Researcher: The binder, an antibody Fv, covers a patch of strands and a neighbouring helix on a WYL domain-containing protein from Parabacteroides sp. TM07-1AC.

Target: MRIIAKYGFLPWSRWKILFIGEQTLLPSPDITPEHFYKNCFGIIRDNKQPEKIILKVYKEQVDYVRSLPLHHSQQEVETGDGYAIFQYYIRPSFDFIQQLLWHRENMEVLQPASLRKEVYSILQQLLSRYQ

Starting binder: VH: QVQLTESGPGLVAPSQSLSITCTVSGFSLTSYFVHWVRQPPGKGLEWLVVIPMDGNTKYNSALKSRLSISKDNSKSQVFLKMNSLQTDDTAMYYCARDTQESYWGQGTTLTVSS VL: DIELTQSPATLSVTPGDSVSLSCRASQSVYVILHWYQQKSHESPRLLIKYTSKHASGIPSRFSGSGSGTDFTLSINSVETEDFGMYFCQQEDGGALTFGGGTKLEIK

Modeller: Numbering is sequential along each chain. All structures and outcomes here are computed, with none confirmed by experiment.

Researcher: Take heavy-chain Y32F with light-chain K53A, D92E and G93R. D92 touches target Q111 and A113; the others only graze the target. Is predicted binding stronger or weaker?

Modeller: Neither, so the starting design remains the current lead. The pose shifts, F32 packs against target Q75, V77 and Q87, and R93 pairs with target E51. Positions 53 and 92 lose contact, perhaps cancelling those gains.

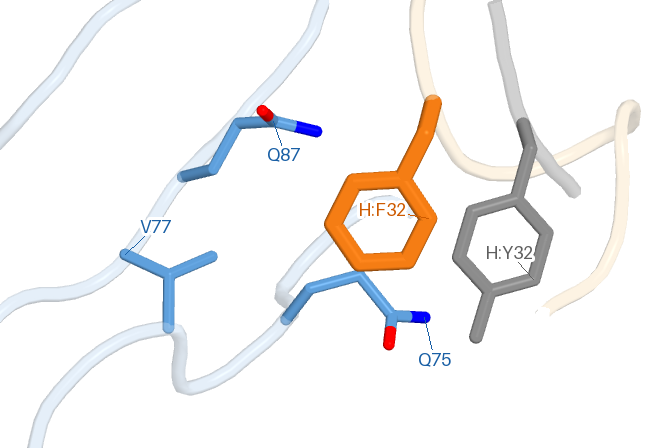
Heavy-chain Y32F beside target Q75, V77 and Q87, with old side chains gray, new orange and target residues blue. The close-ups each come from a single predicted structure, whose polar contacts are dashed; some don't hold up in repeat predictions, and the text doesn't count them.

Researcher: Next come heavy-chain F33Y and Q100E with light-chain Y30S and E91T. The originals contact target K52 and Y89; V77; E108, L110 and R116; and K52, respectively. True or false: predicted binding weakens.

Modeller: True, greatly. No reliable pose emerges, though losing E91's charge pairing with target K52 could contribute.

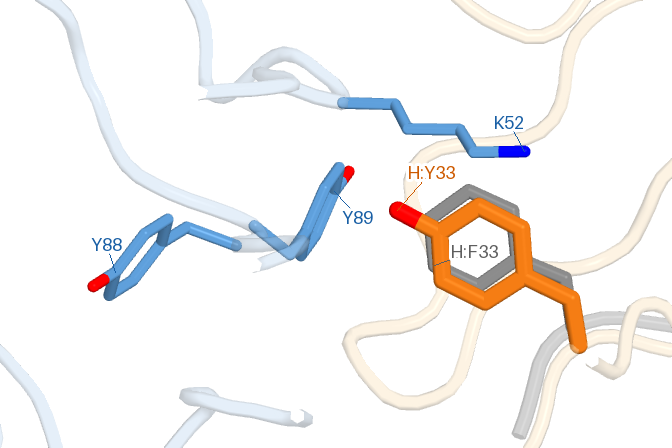
Heavy-chain F33Y, overlaid on the earlier pose, near target K52 and Y89.

Researcher: With heavy-chain F33N and light-chain K53V and D92L, is modelled binding tighter? F33 rests on target K52 and Y89, K53 grazes E78, and D92 hydrogen-bonds to A113's backbone.

Modeller: No, far weaker, without a dependable pose. Losing the ring and the hydrogen bond may both matter.

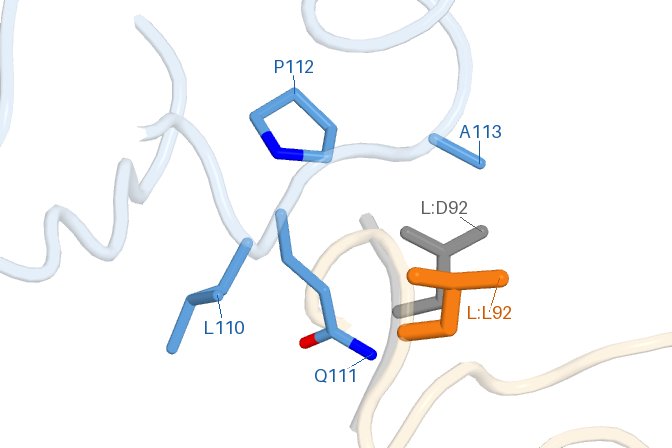
Light-chain D92L, overlaid on the earlier pose, near target Q111 and A113.

Researcher: What do heavy-chain D98E and light-chain Y50V and D92L do to predicted affinity? D98 pairs with target K52, Y50 covers V77, E78 and I85, and D92 meets Q111 and A113.

Modeller: They lower it sharply, leaving the pose uncertain. Valine probably covers less than tyrosine, but no change is isolated.

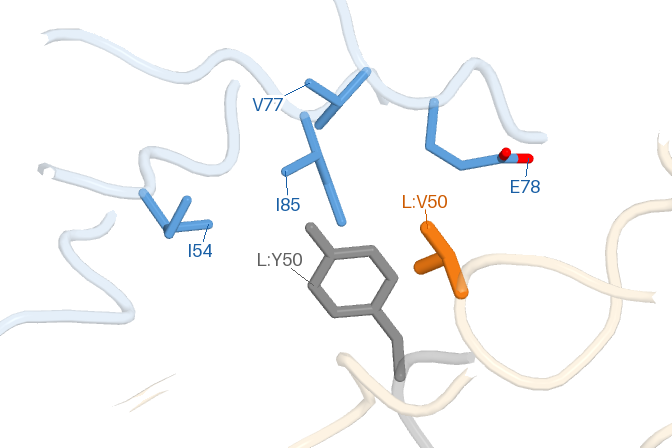
Light-chain Y50V near target V77, E78 and I85.

Researcher: Light-chain V31 has no steady contact. Will V31I strengthen predicted engagement?

Modeller: No, it stays about level and is not kept. Isoleucine reaches target L110, apparently to little effect.

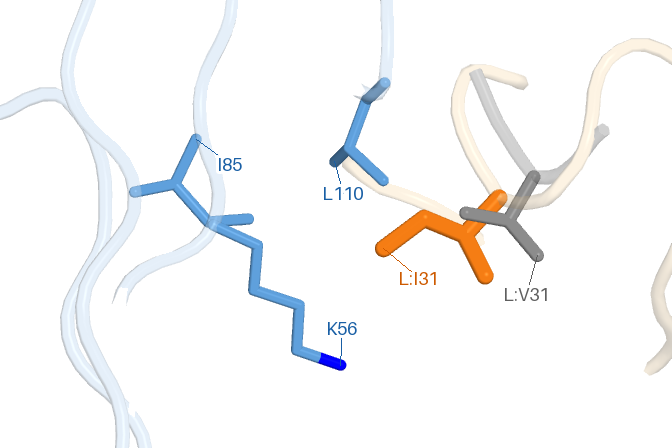
Light-chain V31I near target L110.

Researcher: Light-chain I32 sits against target I54, L110 and Q111. Is I32V predicted to bind more strongly or weakly?

Modeller: More strongly, making it the current lead. Valine keeps target L110 and Q111 but loses I54. The smaller hydrophobic side chain may fit more comfortably.

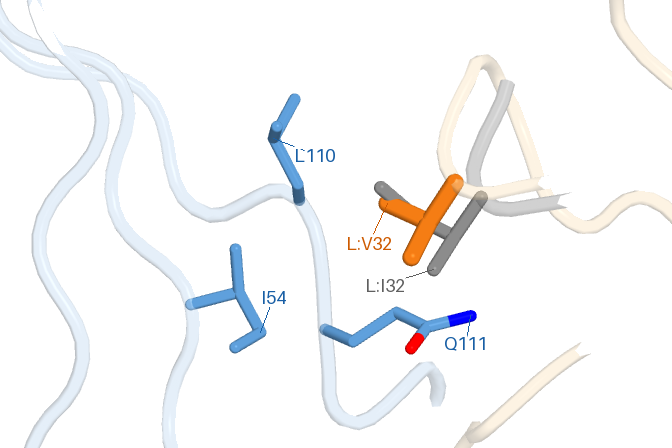
Light-chain I32V beside target I54, L110 and Q111.

Researcher: Consider heavy-chain N56H with light-chain V29K, Y50F and D92Y. N56 grazes target Q49 and Y89, V29 grazes Q111, and Y50 and D92 have their original contacts. True or false: predicted binding weakens.

Modeller: True, by a wide margin. With no trustworthy pose, the cause stays unclear.

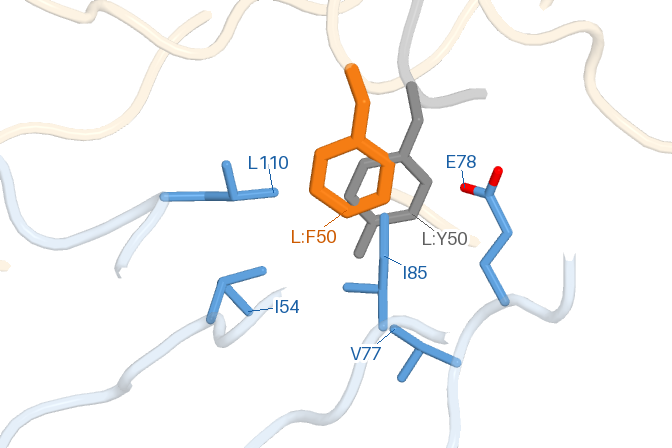
Light-chain Y50F near target V77, E78 and I85.

Researcher: Do heavy-chain N56Q and light-chain Y30R, E91D and D92G tighten modelled binding? The originals respectively graze target Q49 and Y89, lean on R116, pair with K52, and hold Q111 and A113.

Modeller: No, it is weaker. Q56 packs against target Q49 and D91 keeps the salt bridge. However, G92 loses the hydrogen bond, and R30, while bonding to target L110's backbone, sits near R116, where like charges may repel.

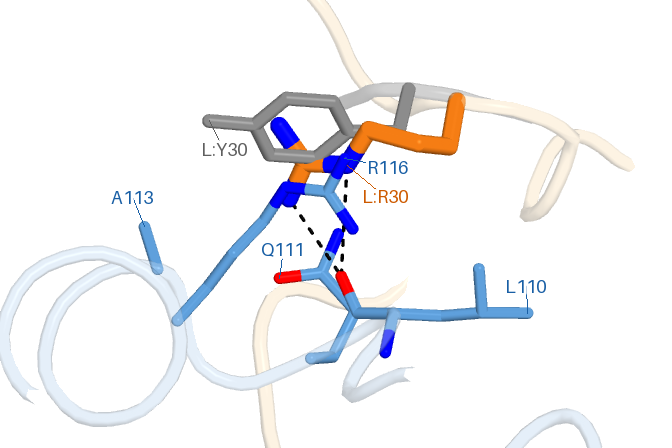
Light-chain Y30R beside target L110 and R116.

Researcher: Light-chain G93 just brushes target P112. What does G93Y do to predicted affinity?

Modeller: It lowers it. The ring gains packing against target A113, so the contacts do not explain the drop.

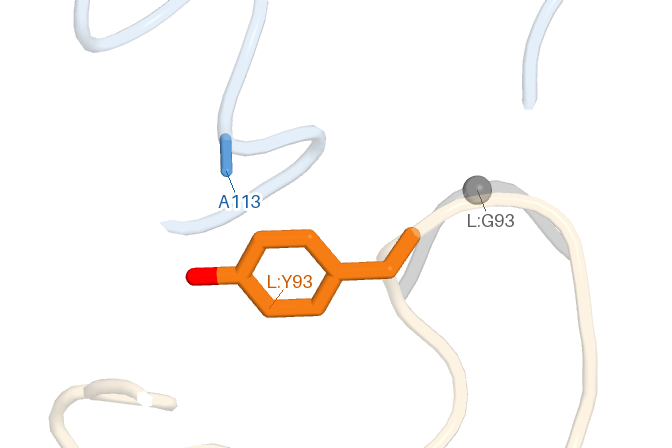
Light-chain G93Y near target A113, with the old binder overlaid on the new pose.

Researcher: Will heavy-chain P52F and Q100R with light-chain Y30Q and G93Y strengthen predicted engagement? The originals touch target Y89; V77 and Q87; R116; and, faintly, P112.

Modeller: Yes, and all four join the current lead. F52 stays on target Y89, R100 hydrogen-bonds to E76's backbone, and Q30 packs against L110 and R116. Y93 now spans target P112 through S114 and bonds to S114's backbone, so its value seems to depend on the accompanying changes.

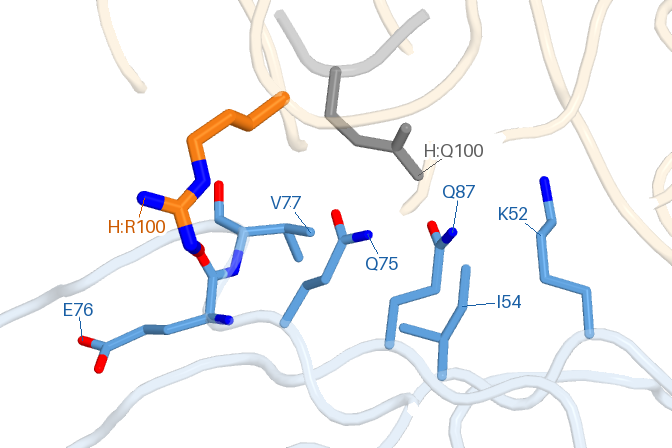
Heavy-chain Q100R near target E76, V77 and Q87.

Researcher: Now heavy-chain R100Q and light-chain Q30Y, V32I and Y93G. R100, Q30 and Y93 hold the contacts just described, and V32 touches target I54, L110 and Q111. Is predicted binding stronger or weaker?

Modeller: Weaker. These reversions give up the bonds to target E76 and S114, which new bonds to R116 and Q111 apparently cannot replace. F52 alone does not sustain the gain.

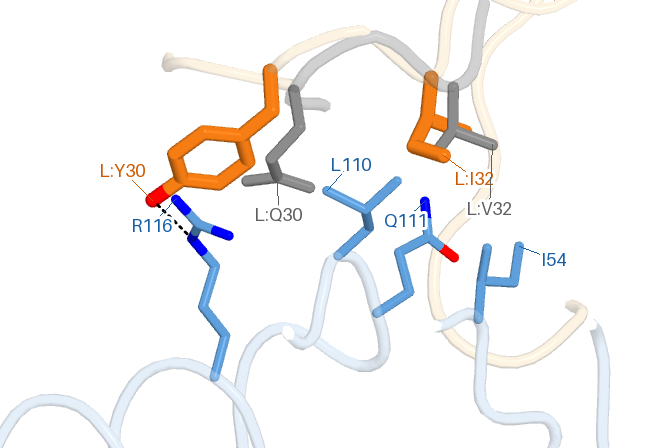
Light-chain V32I and Q30Y beside target I54, L110, Q111 and R116.

Researcher: Light-chain V29 only skims target Q111. True or false: V29T weakens predicted binding.

Modeller: True, severely. Threonine also skims Q111, but light-chain V32 and E91 lose target I54, and D92 stops packing against Q111. Hydrophobic valine may help position the surrounding loops.

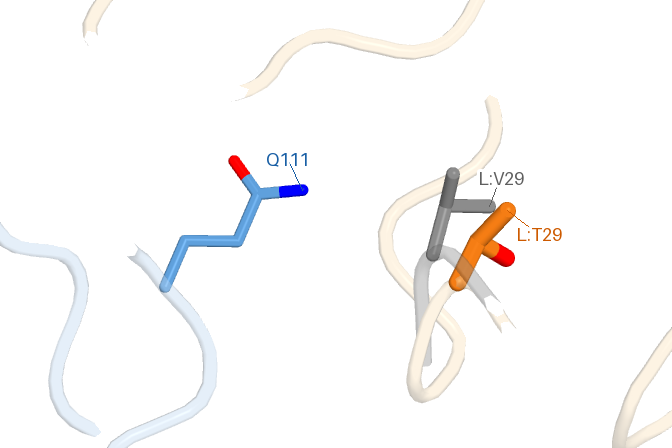
Light-chain V29T near target Q111.

Researcher: Do heavy-chain T99G and light-chain V31I and A95L tighten modelled binding? T99 grazes target Q75 and Q87, V31 grazes L110, and A95 has no steady contact.

Modeller: Yes, and this variant becomes the current lead. I31 packs against target L110, while G99 and L95 make little or no contact. Heavy-chain R100 gains a hydrogen bond to target T79, and light-chain K49 one to V77's backbone. The loops may settle better, though no single change earns the credit.

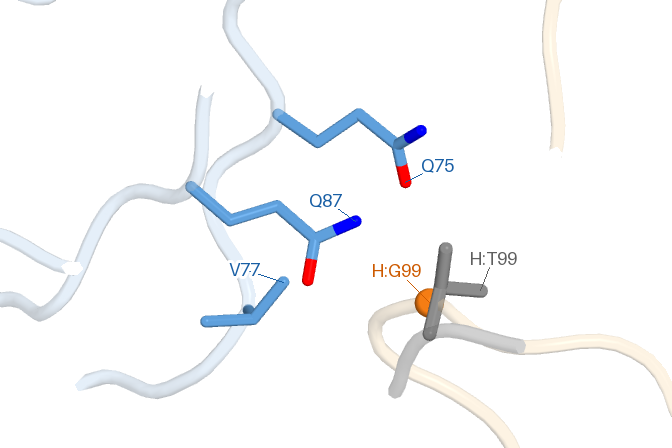
Heavy-chain T99G near target Q75, V77 and Q87.

Researcher: What do heavy-chain G99S and light-chain Q30E and D92Y do to predicted affinity? G99 skims target Q75, V77 and Q87, Q30 touches L110 and R116, and D92 meets Q111 and A113.

Modeller: They lower it. S99 bonds to target Q75, E30 pairs with R116, and Y92 packs against Q111, A113 and R116. But light-chain Y50 leaves target V77 and E78, which may outweigh those additions.

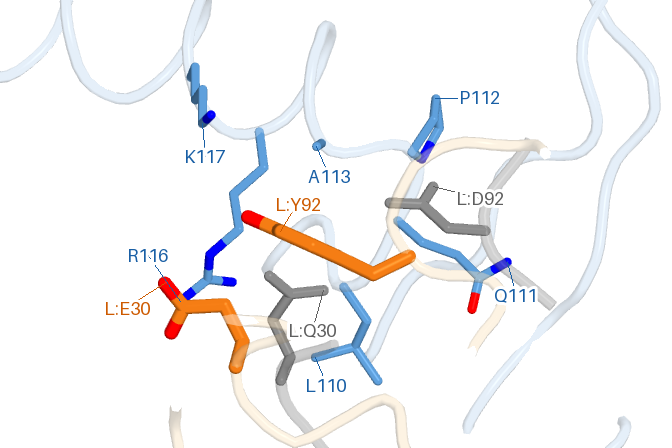
Light-chain D92Y and Q30E beside target Q111, A113 and R116.

Researcher: Will heavy-chain F33Q, G99Q and R100E with light-chain Y50D strengthen predicted engagement? F33 covers target K52 and Y89, G99 skims Q75, R100 holds E76, V77 and T79, and Y50 covers V77, E78 and I85.

Modeller: No, it falls steeply, and the pose differs. The three heavy-chain residues land around target Q111 to A113, and D50 on Y89. Two rings are gone, and the new acids would probably clash with target E76 and E78 in the old pose.

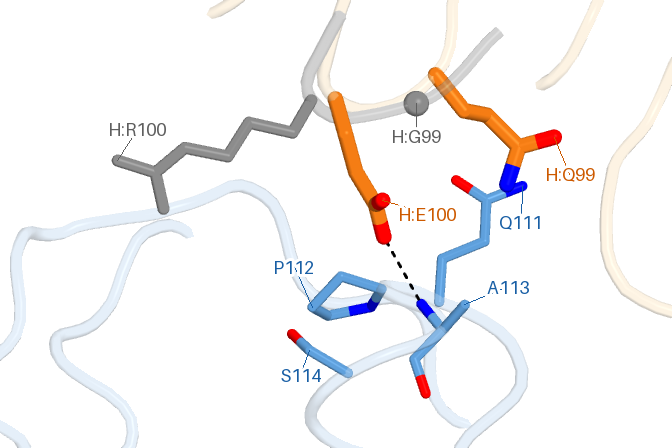
Heavy-chain R100E and G99Q near target Q111, P112 and A113, with the old binder overlaid on the new pose.

Researcher: Take heavy-chain Y32G with light-chain Y50G, Y93W and G94R. The tyrosines contact target Q75; V77, E78 and I85; and P112 through S114. G94 grazes target K52. Is predicted binding stronger or weaker?

Modeller: Much weaker, with no convincing pose. Glycines remove packing surface, and arginine near target K52 may add repulsion.

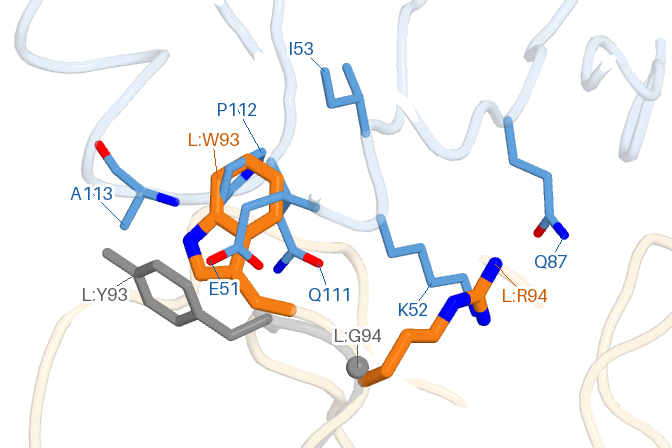
Light-chain Y93W and G94R, overlaid on the earlier pose, near target K52, P112 and A113.

Researcher: Which design is best overall?

Modeller: The one carrying heavy-chain P52F, T99G and Q100R with light-chain Y30Q, V31I, I32V, G93Y and A95L. It is predicted to bind far better than the start.

Its sequence: VH: QVQLTESGPGLVAPSQSLSITCTVSGFSLTSYFVHWVRQPPGKGLEWLVVIFMDGNTKYNSALKSRLSISKDNSKSQVFLKMNSLQTDDTAMYYCARDGRESYWGQGTTLTVSS VL: DIELTQSPATLSVTPGDSVSLSCRASQSVQIVLHWYQQKSHESPRLLIKYTSKHASGIPSRFSGSGSGTDFTLSINSVETEDFGMYFCQQEDYGLLTFGGGTKLEIK

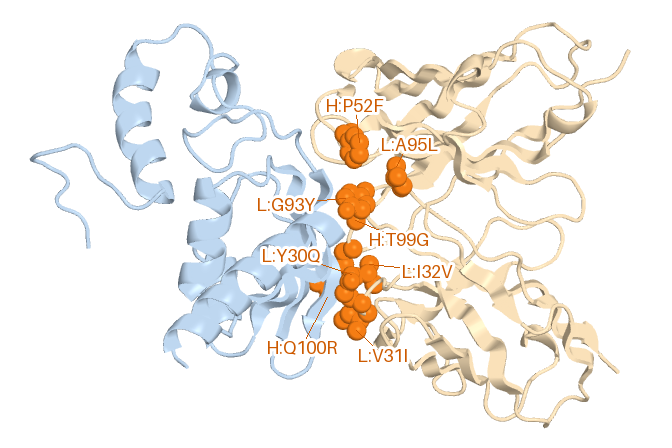
The final complex, target pale blue and binder pale orange, with changed side chains as orange spheres.

Researcher: What does this target want from a binder?

Modeller: The predictions favor rings at heavy-chain 33 and 52 against target Y89, and light-chain Y50 over target V77, E78 and I85. They favor complementary charges: light-chain E91 at target K52, and heavy-chain R100 and light-chain K49 at target E76 and E78. Around target L110 to S114, they favor valines at light-chain 29 and 32, D92's hydrogen bond and, with suitable companion changes, Y93.

They disfavor threonine at light-chain 29, and probably like charges near target R116, E76 or E78. Every variant replacing heavy-chain F33 or light-chain Y50 fares far worse, though always alongside other changes.